Scientist: What surface does this nanobody cover on its target, a bacterial antibiotic biosynthesis monooxygenase?

Colleague: It covers a patch where helices, strands and a loop meet. The structures and effects on binding discussed here are a prediction model's presumably reasonable guesses, not measurements.

Scientist: Here is the target: MTDNVYWVLVANVNEGKQEALRKLASKFVAQTQSELRALAYEWSFSDDASRLHIYERYTDSEAALAHLAKVGPVLGELLALVTPVRLDCYGRVSDAFRDATKDLPMVYYTQFDGFTR

And here is the starting binder: QVQLQESGGGLVQAGGSLRLSCAASGRTFIISIMGWFRKAPGKEREFVAAITTRSGSTYYADSVKGRFAFSRDNAKNTVYLQMNSLKPEDTAVYYCVALVWALGITVDEDLYNYWGQGTQVTVSS

Structure prediction before any mutation:
């Protein structure tokens, strides 16, 4: 079992905002590359670019919280371009992580089988 | 998409009380924070109070702290602002607001995603 914390952020792309979103994604990706404990940070469009998925994976709850503290102040830039759909979180998250994310519409999933290499 | 409907405004004498209500409909599960801003004639819009929809934490502007109390009814997707000891300077249009995907309450009006139409509160001397 891993201590990794990971989630998928799902949002609809606001009409006409795909190019602005690509530019914003480049900025967030560049900033997040310096976080050595961020194991995955992947922004993906659906085929028609109407829907955004952001897959993020961190070594543990502490790393995930550090990332949230860094992006929290600038999250409004993303929310101007997209309409939130859901936020699904995976891993054995700490009590501190649950407390810090308690007001997000985050749904927590506990693994019951499977592996990560 | 979220819609907000305010109610409970009106005319009240100084020292009196009113309870504002804001009912949310639509995709309400994405809402992290609900709150109130107000706009008085000749003044800029200002933050009044907010509540986190899941944990129930509240934050109040200094001008209303101790006089206004926030509460919620999650079964009805409704928040309430009990306004006590009202003063003429509380006269304003009160706007219900909602912020989605937030970690904590903010006083920055530009960050709030959804706004109601407003309800008039008038406090006579």
């Amino acid at each position: 079992m891993t201590d990794n914390v990971y989630w998928v952020l799902v949002a609809n792309v606001n009409e006409g905002k795909q190019e602005a979103l690509r530019k914003l994604a480049s900025k967030f990706v560049a900033q997040t590359q310096s976080e050595l404990r961020a194991l995955a940070y992947e922004w993906s469009f659906s085929d028609d670019a109407s829907r955004l998925h952001i897959y993020e994976r961190y070594t543990d709850s502490e790393a995930a919280l550090a990332h949230l503290a860094k992006v929290g102040p600038v999250l409004g830039e993303l929310l101007a371009l997209v309409t939130p759909v859901r936020l699904d979180c995976y891993g054995r998250v700490s009590d501190a992580f649950r407390d810090a994310t308690k007001d997000l519409p985050m749904v927590y999933y506990t693994q019951f089988d499977g592996f990560t290499r | 998409q979220v819609q907000l409907q305010e109610s409970g405004g009106g005319l009240v004498q100084a020292g009196g009380s009113l309870r504002l209500s804001c009912a949310a409909s639509g995709r309400t599960f994405i809402i992290s924070i609900m709150g109130w801003f107000r706009k008085a004639p000749g003044k800029e819009r200002e933050f009044v109070a907010a509540i986190t929809t899941r944990s129930g934490s509240t934050y109040y502007a200094d001008s209303v702290k101790g006089r206004f109390a926030f509460s919620r009814d999650n079964a009805k997707n409704t928040v309430y602002l009990q306004m006590n000891s009202l003063k003429p300077e509380d006269t304003a249009v009160y706007y219900c607001v909602a912020l989605v995907w937030a970690l904590g309450i903010t006083v920055d009006e530009d960050l709030y995603n959804y706004w109601g139409q407003g309800t008039q509160v008038t406090v006579s001397s």

Numbering is sequential along each chain, with no antibody scheme. In the first trial, if R54->T and W101->E are made in the binder, does binding suffer?

Colleague: Yes, predicted binding suffers badly. R54 in CDR2 lies along the target's D103, L104 and P105, while W101 in CDR3 meets its L9, L79, P84, R86 and P105. The variant has no reliable placement. A charge in that largely oily patch may be costly, but so may shortening R54.

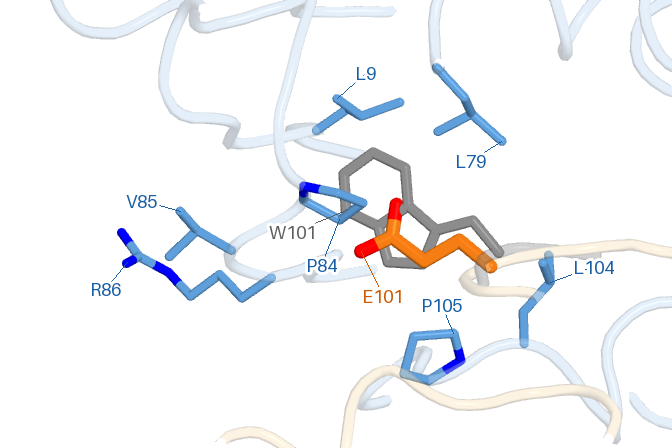
W101->E is laid onto the earlier pose, with the old side chain gray, the new one orange and target residues, including L9, L79 and P105, blue. These views use one predicted model apiece and draw its polar contacts as dashes; the discussion ignores those that don't recur across predictions.

Scientist: Would R27->Y, I30->L, S55->T and L111->D help or hurt?

Colleague: They are predicted to hurt greatly. Originally R27 hydrogen-bonds to the backbone of the target's P84, and S55 to its D103. Either bond could be disturbed, but no dependable pose emerges to show it.

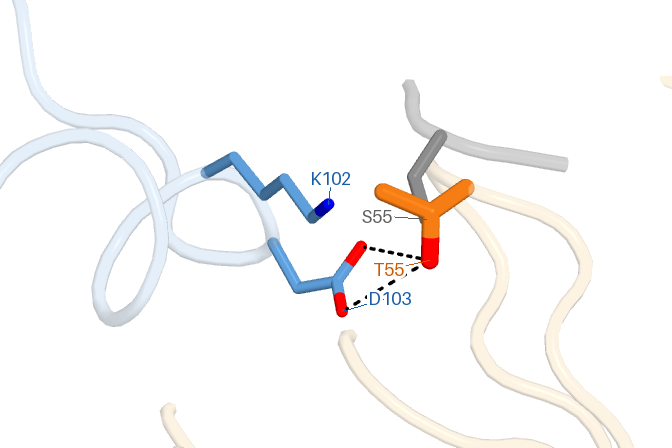
S55->T is shown beside the target's K102 and D103.

Scientist: Do R27->E, F29->L, I30->L and S55->V impair binding?

Colleague: Yes, modelled binding is severely impaired, and the pose is uncertain. Valine lacks the hydroxyl that S55 offers the target's D103, and leucine replaces the ring resting on its V85. Position 27 also reverses charge, so several causes are plausible.

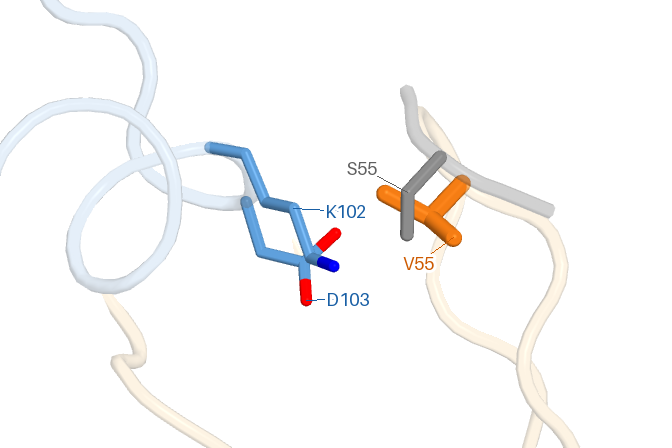
S55->V appears with the target's K102 and D103.

Scientist: Would one anticipate weaker binding with T53->N and L103->P?

Colleague: Yes, far weaker binding is expected, with no convincing complex. T53 has no lasting contact, but the binder's L103 nestles against the target's L68 and L104. Proline may shorten that reach and distort CDR3.

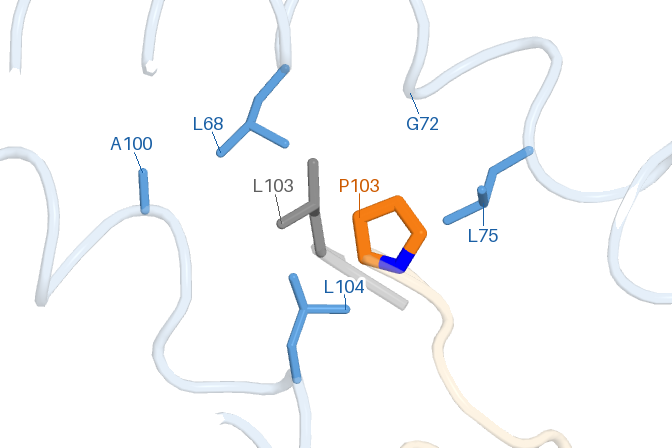
L103->P is drawn near the target's L68, L75 and L104.

Scientist: Can you tell me whether R27->H and S32->D damage the interface?

Colleague: Yes, predicted binding suffers heavily, and the binder cannot be placed with confidence. S32 hydrogen-bonds to the backbone of the target's D103, where another aspartate might be repelled. Histidine may also miss the bond to the target's P84.

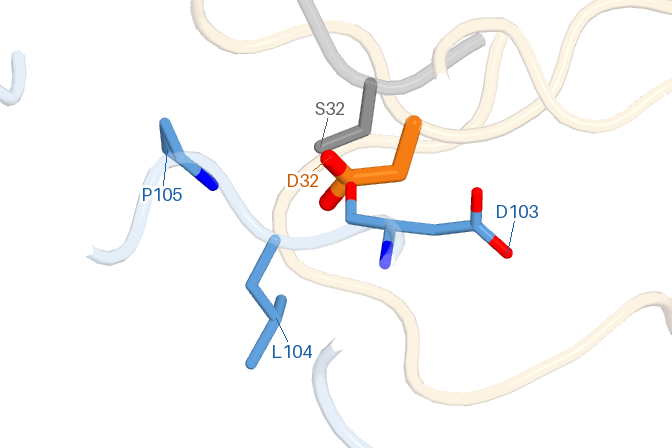
S32->D is shown with the target's D103, L104 and P105.

Scientist: If I30->L, S32->G, T53->I and S55->G are made, does binding suffer?

Colleague: Yes, computed binding falls sharply. The glycines remove hydroxyls directed at the target's D103 and may loosen the loops, though there is no trustworthy pose to check. The starting sequence remains the working design.

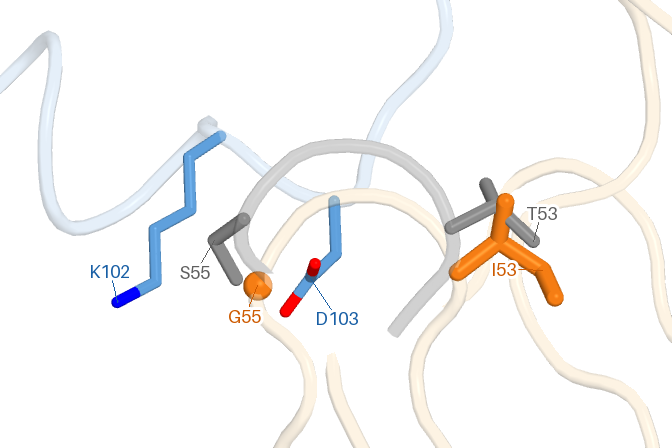
S55->G and T53->I appear near the target's K102 and D103.

Scientist: Would F29->Y, I30->F, V100->I and L111->Q help or hurt?

Colleague: They are predicted to help. Where I30 only grazes the target, F30 lies against its P84, V85 and P105. Y29 shifts from the target's V85 to P105, I100 sits firmly against its L79 and P84, and Q111 brushes its P73. Fuller nonpolar coverage seems to outweigh losing R54's bond to the target's D103 backbone and W101's contact with its R86. No mutation earns sole credit, and all four enter the working design.

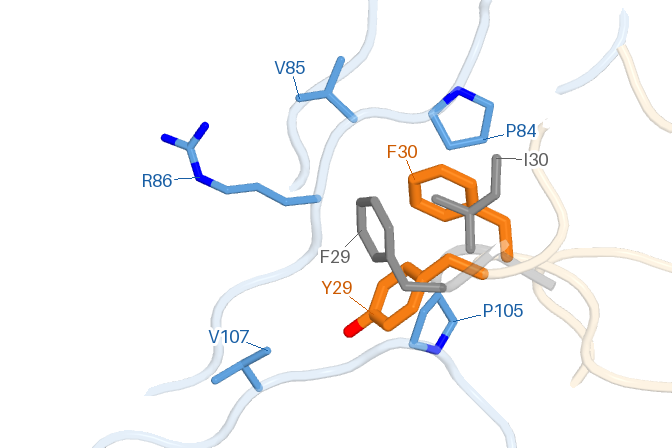
I30->F and F29->Y are shown with the target's P84, V85 and P105.

Scientist: Do R27->W and W101->M impair binding?

Colleague: No, they improve predicted binding, and both are carried forward. W27 stays against the target's T83 and trades the hydrogen bond to its P84 for packing. M101 keeps the target's L79, P84 and P105 but gives up L9 and L75. Flexible methionine may fit more comfortably, though the contacts alone don't explain the gain.

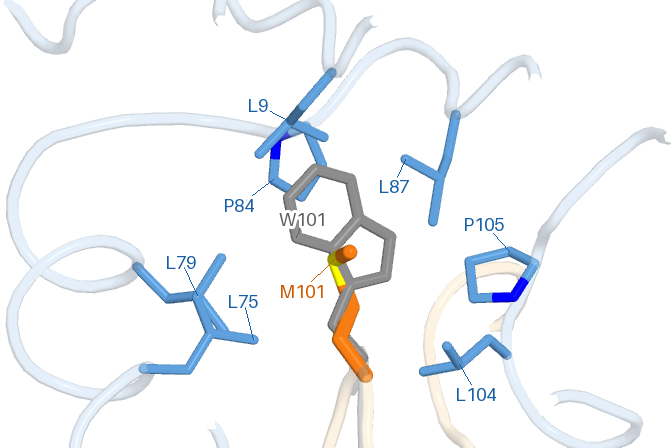
W101->M is drawn among the target's L9, L75, L79, P84 and P105.

Scientist: Would one anticipate F30->I, S55->P, A102->R and L103->N to bind less well than the working design?

Colleague: Yes, much weaker binding is expected, and no pose is credible. The binder's L103 now touches the target's L68, T101 and L104, a setting that probably suits polar asparagine poorly. Losing F30's ring or S55's hydrogen bonds could also matter.

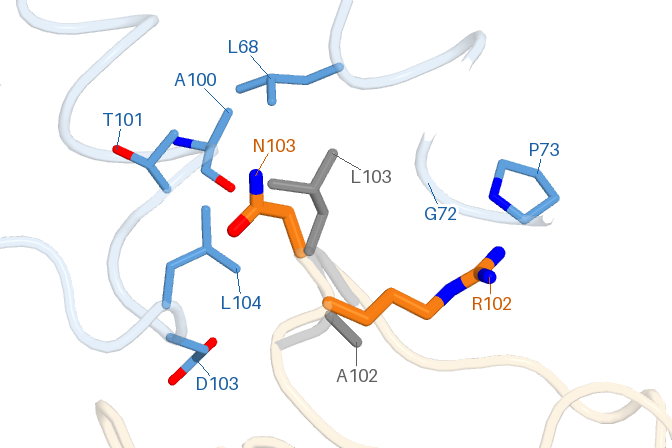
L103->N and A102->R are laid onto the earlier pose near the target's L68, T101 and L104.

Scientist: Can you tell me whether F30->E, S55->A, L103->D and Q111->V damage the interface?

Colleague: Yes, modelled binding suffers greatly, leaving the placement unresolved. Acids replace both F30, beside the target's P84, V85 and P105, and the leucine beside its L68 and L104. Burying those charges would presumably be expensive.

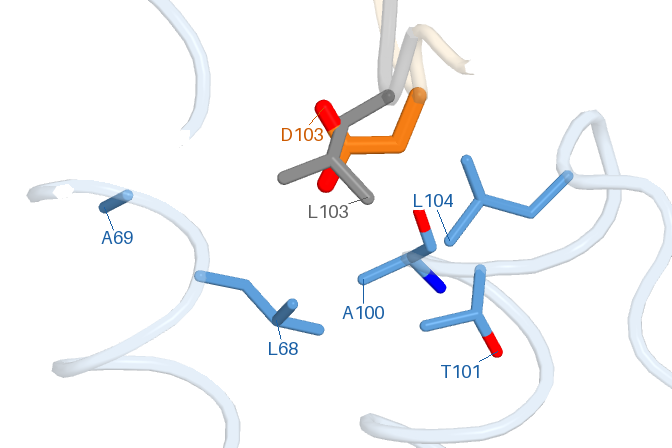
L103->D is overlaid on the earlier pose beside the target's L68, T101 and L104.

Scientist: If Y29->L, T52->N, S55->G and I100->P are made, does binding suffer?

Colleague: Yes, predicted binding drops steeply. In the working design, Y29 meets the target's P105, T52 and S55 its D103, and I100 its L79. With all these altered and no reliable pose, the cause cannot be singled out.

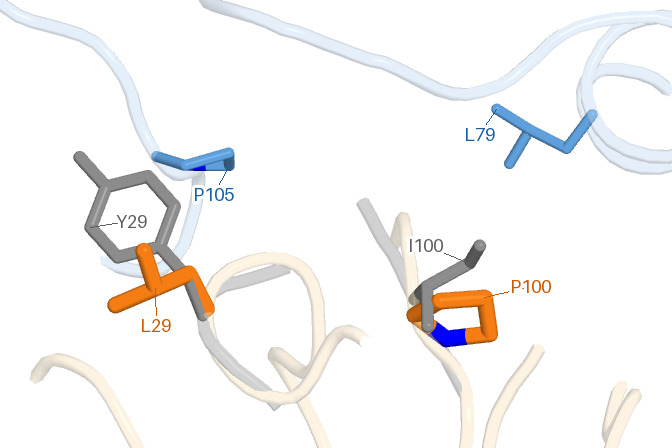
I100->P and Y29->L are laid onto the earlier pose with the target's L79 and P105.

Scientist: Would F30->T and R54->Y help or hurt?

Colleague: They hurt badly in the prediction, which finds no secure arrangement. Threonine probably covers less than F30's ring, and tyrosine may follow the target's D103 to P105 less well than flexible, positively charged arginine.

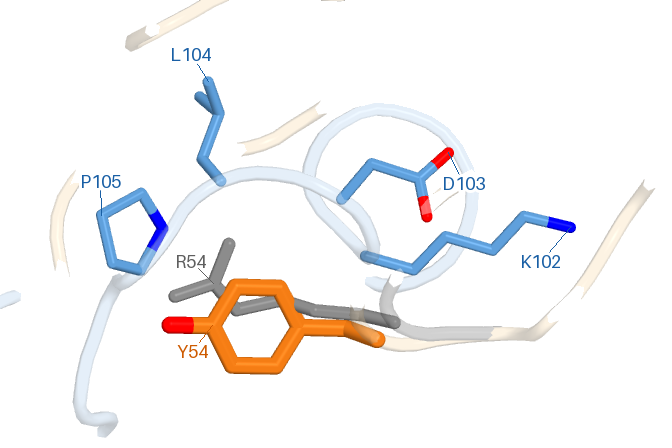
R54->Y is shown beside the target's D103, L104 and P105.

Scientist: Do S32->G and I100->M impair binding?

Colleague: Yes, computed binding is impaired. G32 loses the hydrogen bond to the target's D103 backbone, and M100 touches its P84 instead of L79. The binder's M101 gains the target's L104, while the binder's L103 loses the target's T101. The missing bond and shifted packing may both contribute.

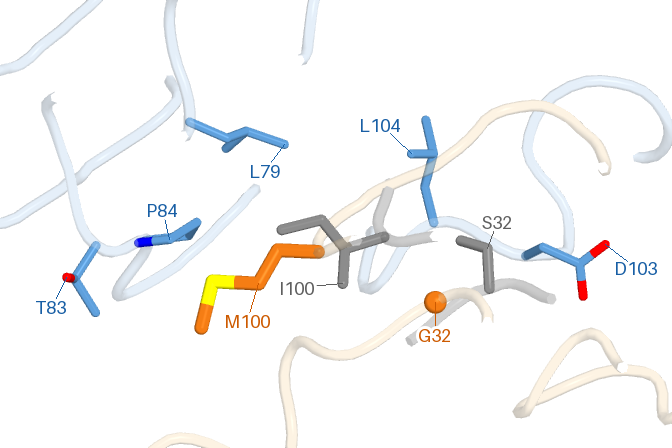
I100->M and S32->G appear with the target's L79, P84 and D103.

Scientist: Would one anticipate weaker binding with A102->I and L103->R?

Colleague: Yes, far weaker binding is expected, and the pose is doubtful. A102 only skims the target's D103 and L104, so isoleucine's effect is unclear. Arginine brings a charge toward the target's L68 and L104, probably a poor substitute for leucine.

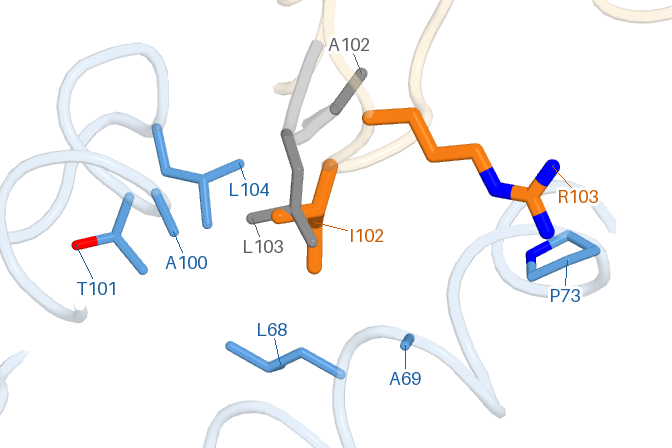
L103->R and A102->I are drawn near the target's L68, T101 and L104.

Scientist: Can you tell me whether W27->R and M101->F damage the interface?

Colleague: No, predicted binding holds about steady. R27 regains the bond to the target's P84 backbone, and F101 adds the target's L9, L75, L87 and L104 to methionine's contacts. The binder's Q1 also reaches the target's T83. This broader contact brings no clear gain, so the working design stays unchanged.

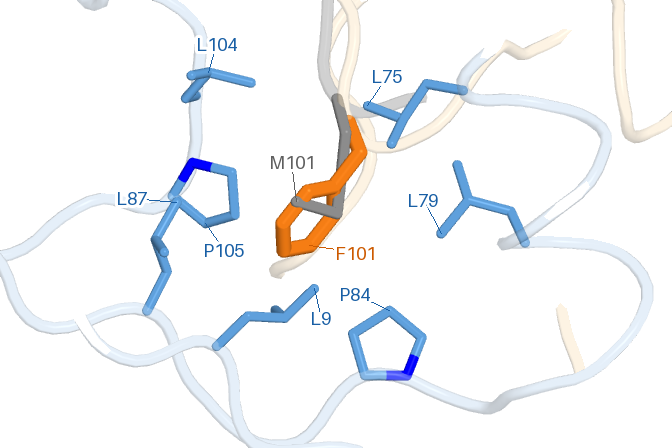
M101->F is shown among the target's L9, L75, L79, L87 and L104.

Scientist: If I100->L and M101->Q are made, does binding suffer?

Colleague: Yes, modelled binding suffers severely. Both positions let go of the target's L79, with L100 touching its P84 and Q101 its P84 and P105. Uncovering that leucine and placing an amide in oily surroundings may explain the loss.

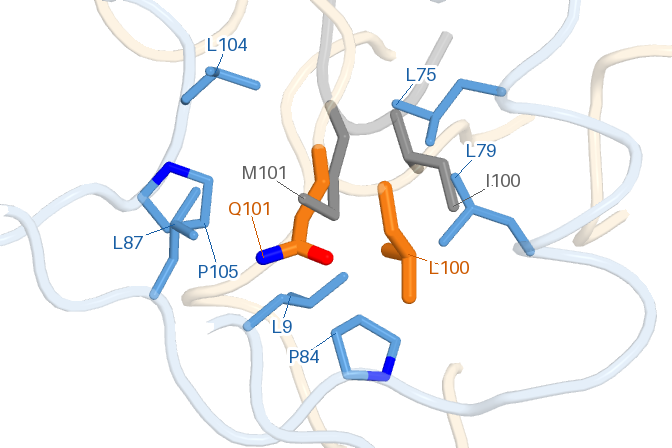
M101->Q and I100->L appear with the target's L79, P84 and P105.

Scientist: Would W27->R and I33->V help or hurt?

Colleague: They are predicted to help, and both are kept. R27 retains the target's T83 and restores the bond to its P84 backbone, while Q111 gains one to the target's P73 backbone. Position 33 has no persistent contact before or after, so any effect there is presumably indirect.

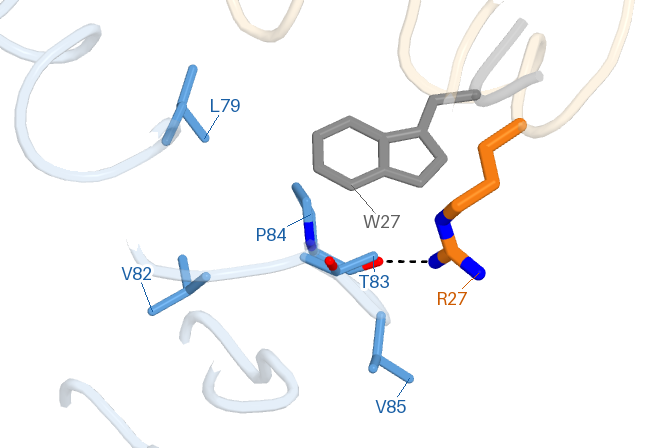
W27->R is drawn near the target's T83, P84 and V85.

Scientist: Which design is best overall?

Colleague: That one, which carries F29->Y, I30->F, I33->V, V100->I, W101->M and L111->Q. It is predicted to bind far better than the start, with a confidently modelled interface.

Its sequence is: QVQLQESGGGLVQAGGSLRLSCAASGRTYFISVMGWFRKAPGKEREFVAAITTRSGSTYYADSVKGRFAFSRDNAKNTVYLQMNSLKPEDTAVYYCVALIMALGITVDEDQYNYWGQGTQVTVSS

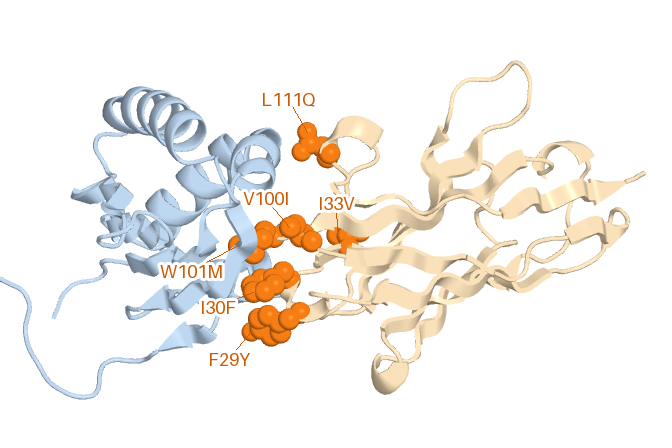
The final complex shows the target in pale blue, the binder in pale orange and side chains that differ from the start as orange spheres.

Scientist: What does this target want from a binder?

Colleague: Since the mutations come in groups, individual preferences are inferences. The predictions favor a hydrophobic center: aromatics at binder positions 29 and 30 over the target's P84, V85 and P105, isoleucine at 100 against its L79, and leucine at 103 against its L68 and L104. Binder position 101 suits methionine and also accommodates an aromatic ring.

Around that center, they favor S32, T52, R54 and S55 gathered at the target's D103, with R27 and Q111 hydrogen-bonding to the target's backbone at P84 and P73. They argue against charged or polar side chains at binder positions 30, 101 and 103, proline at contacting loop positions, and replacing the serines that hold the target's D103.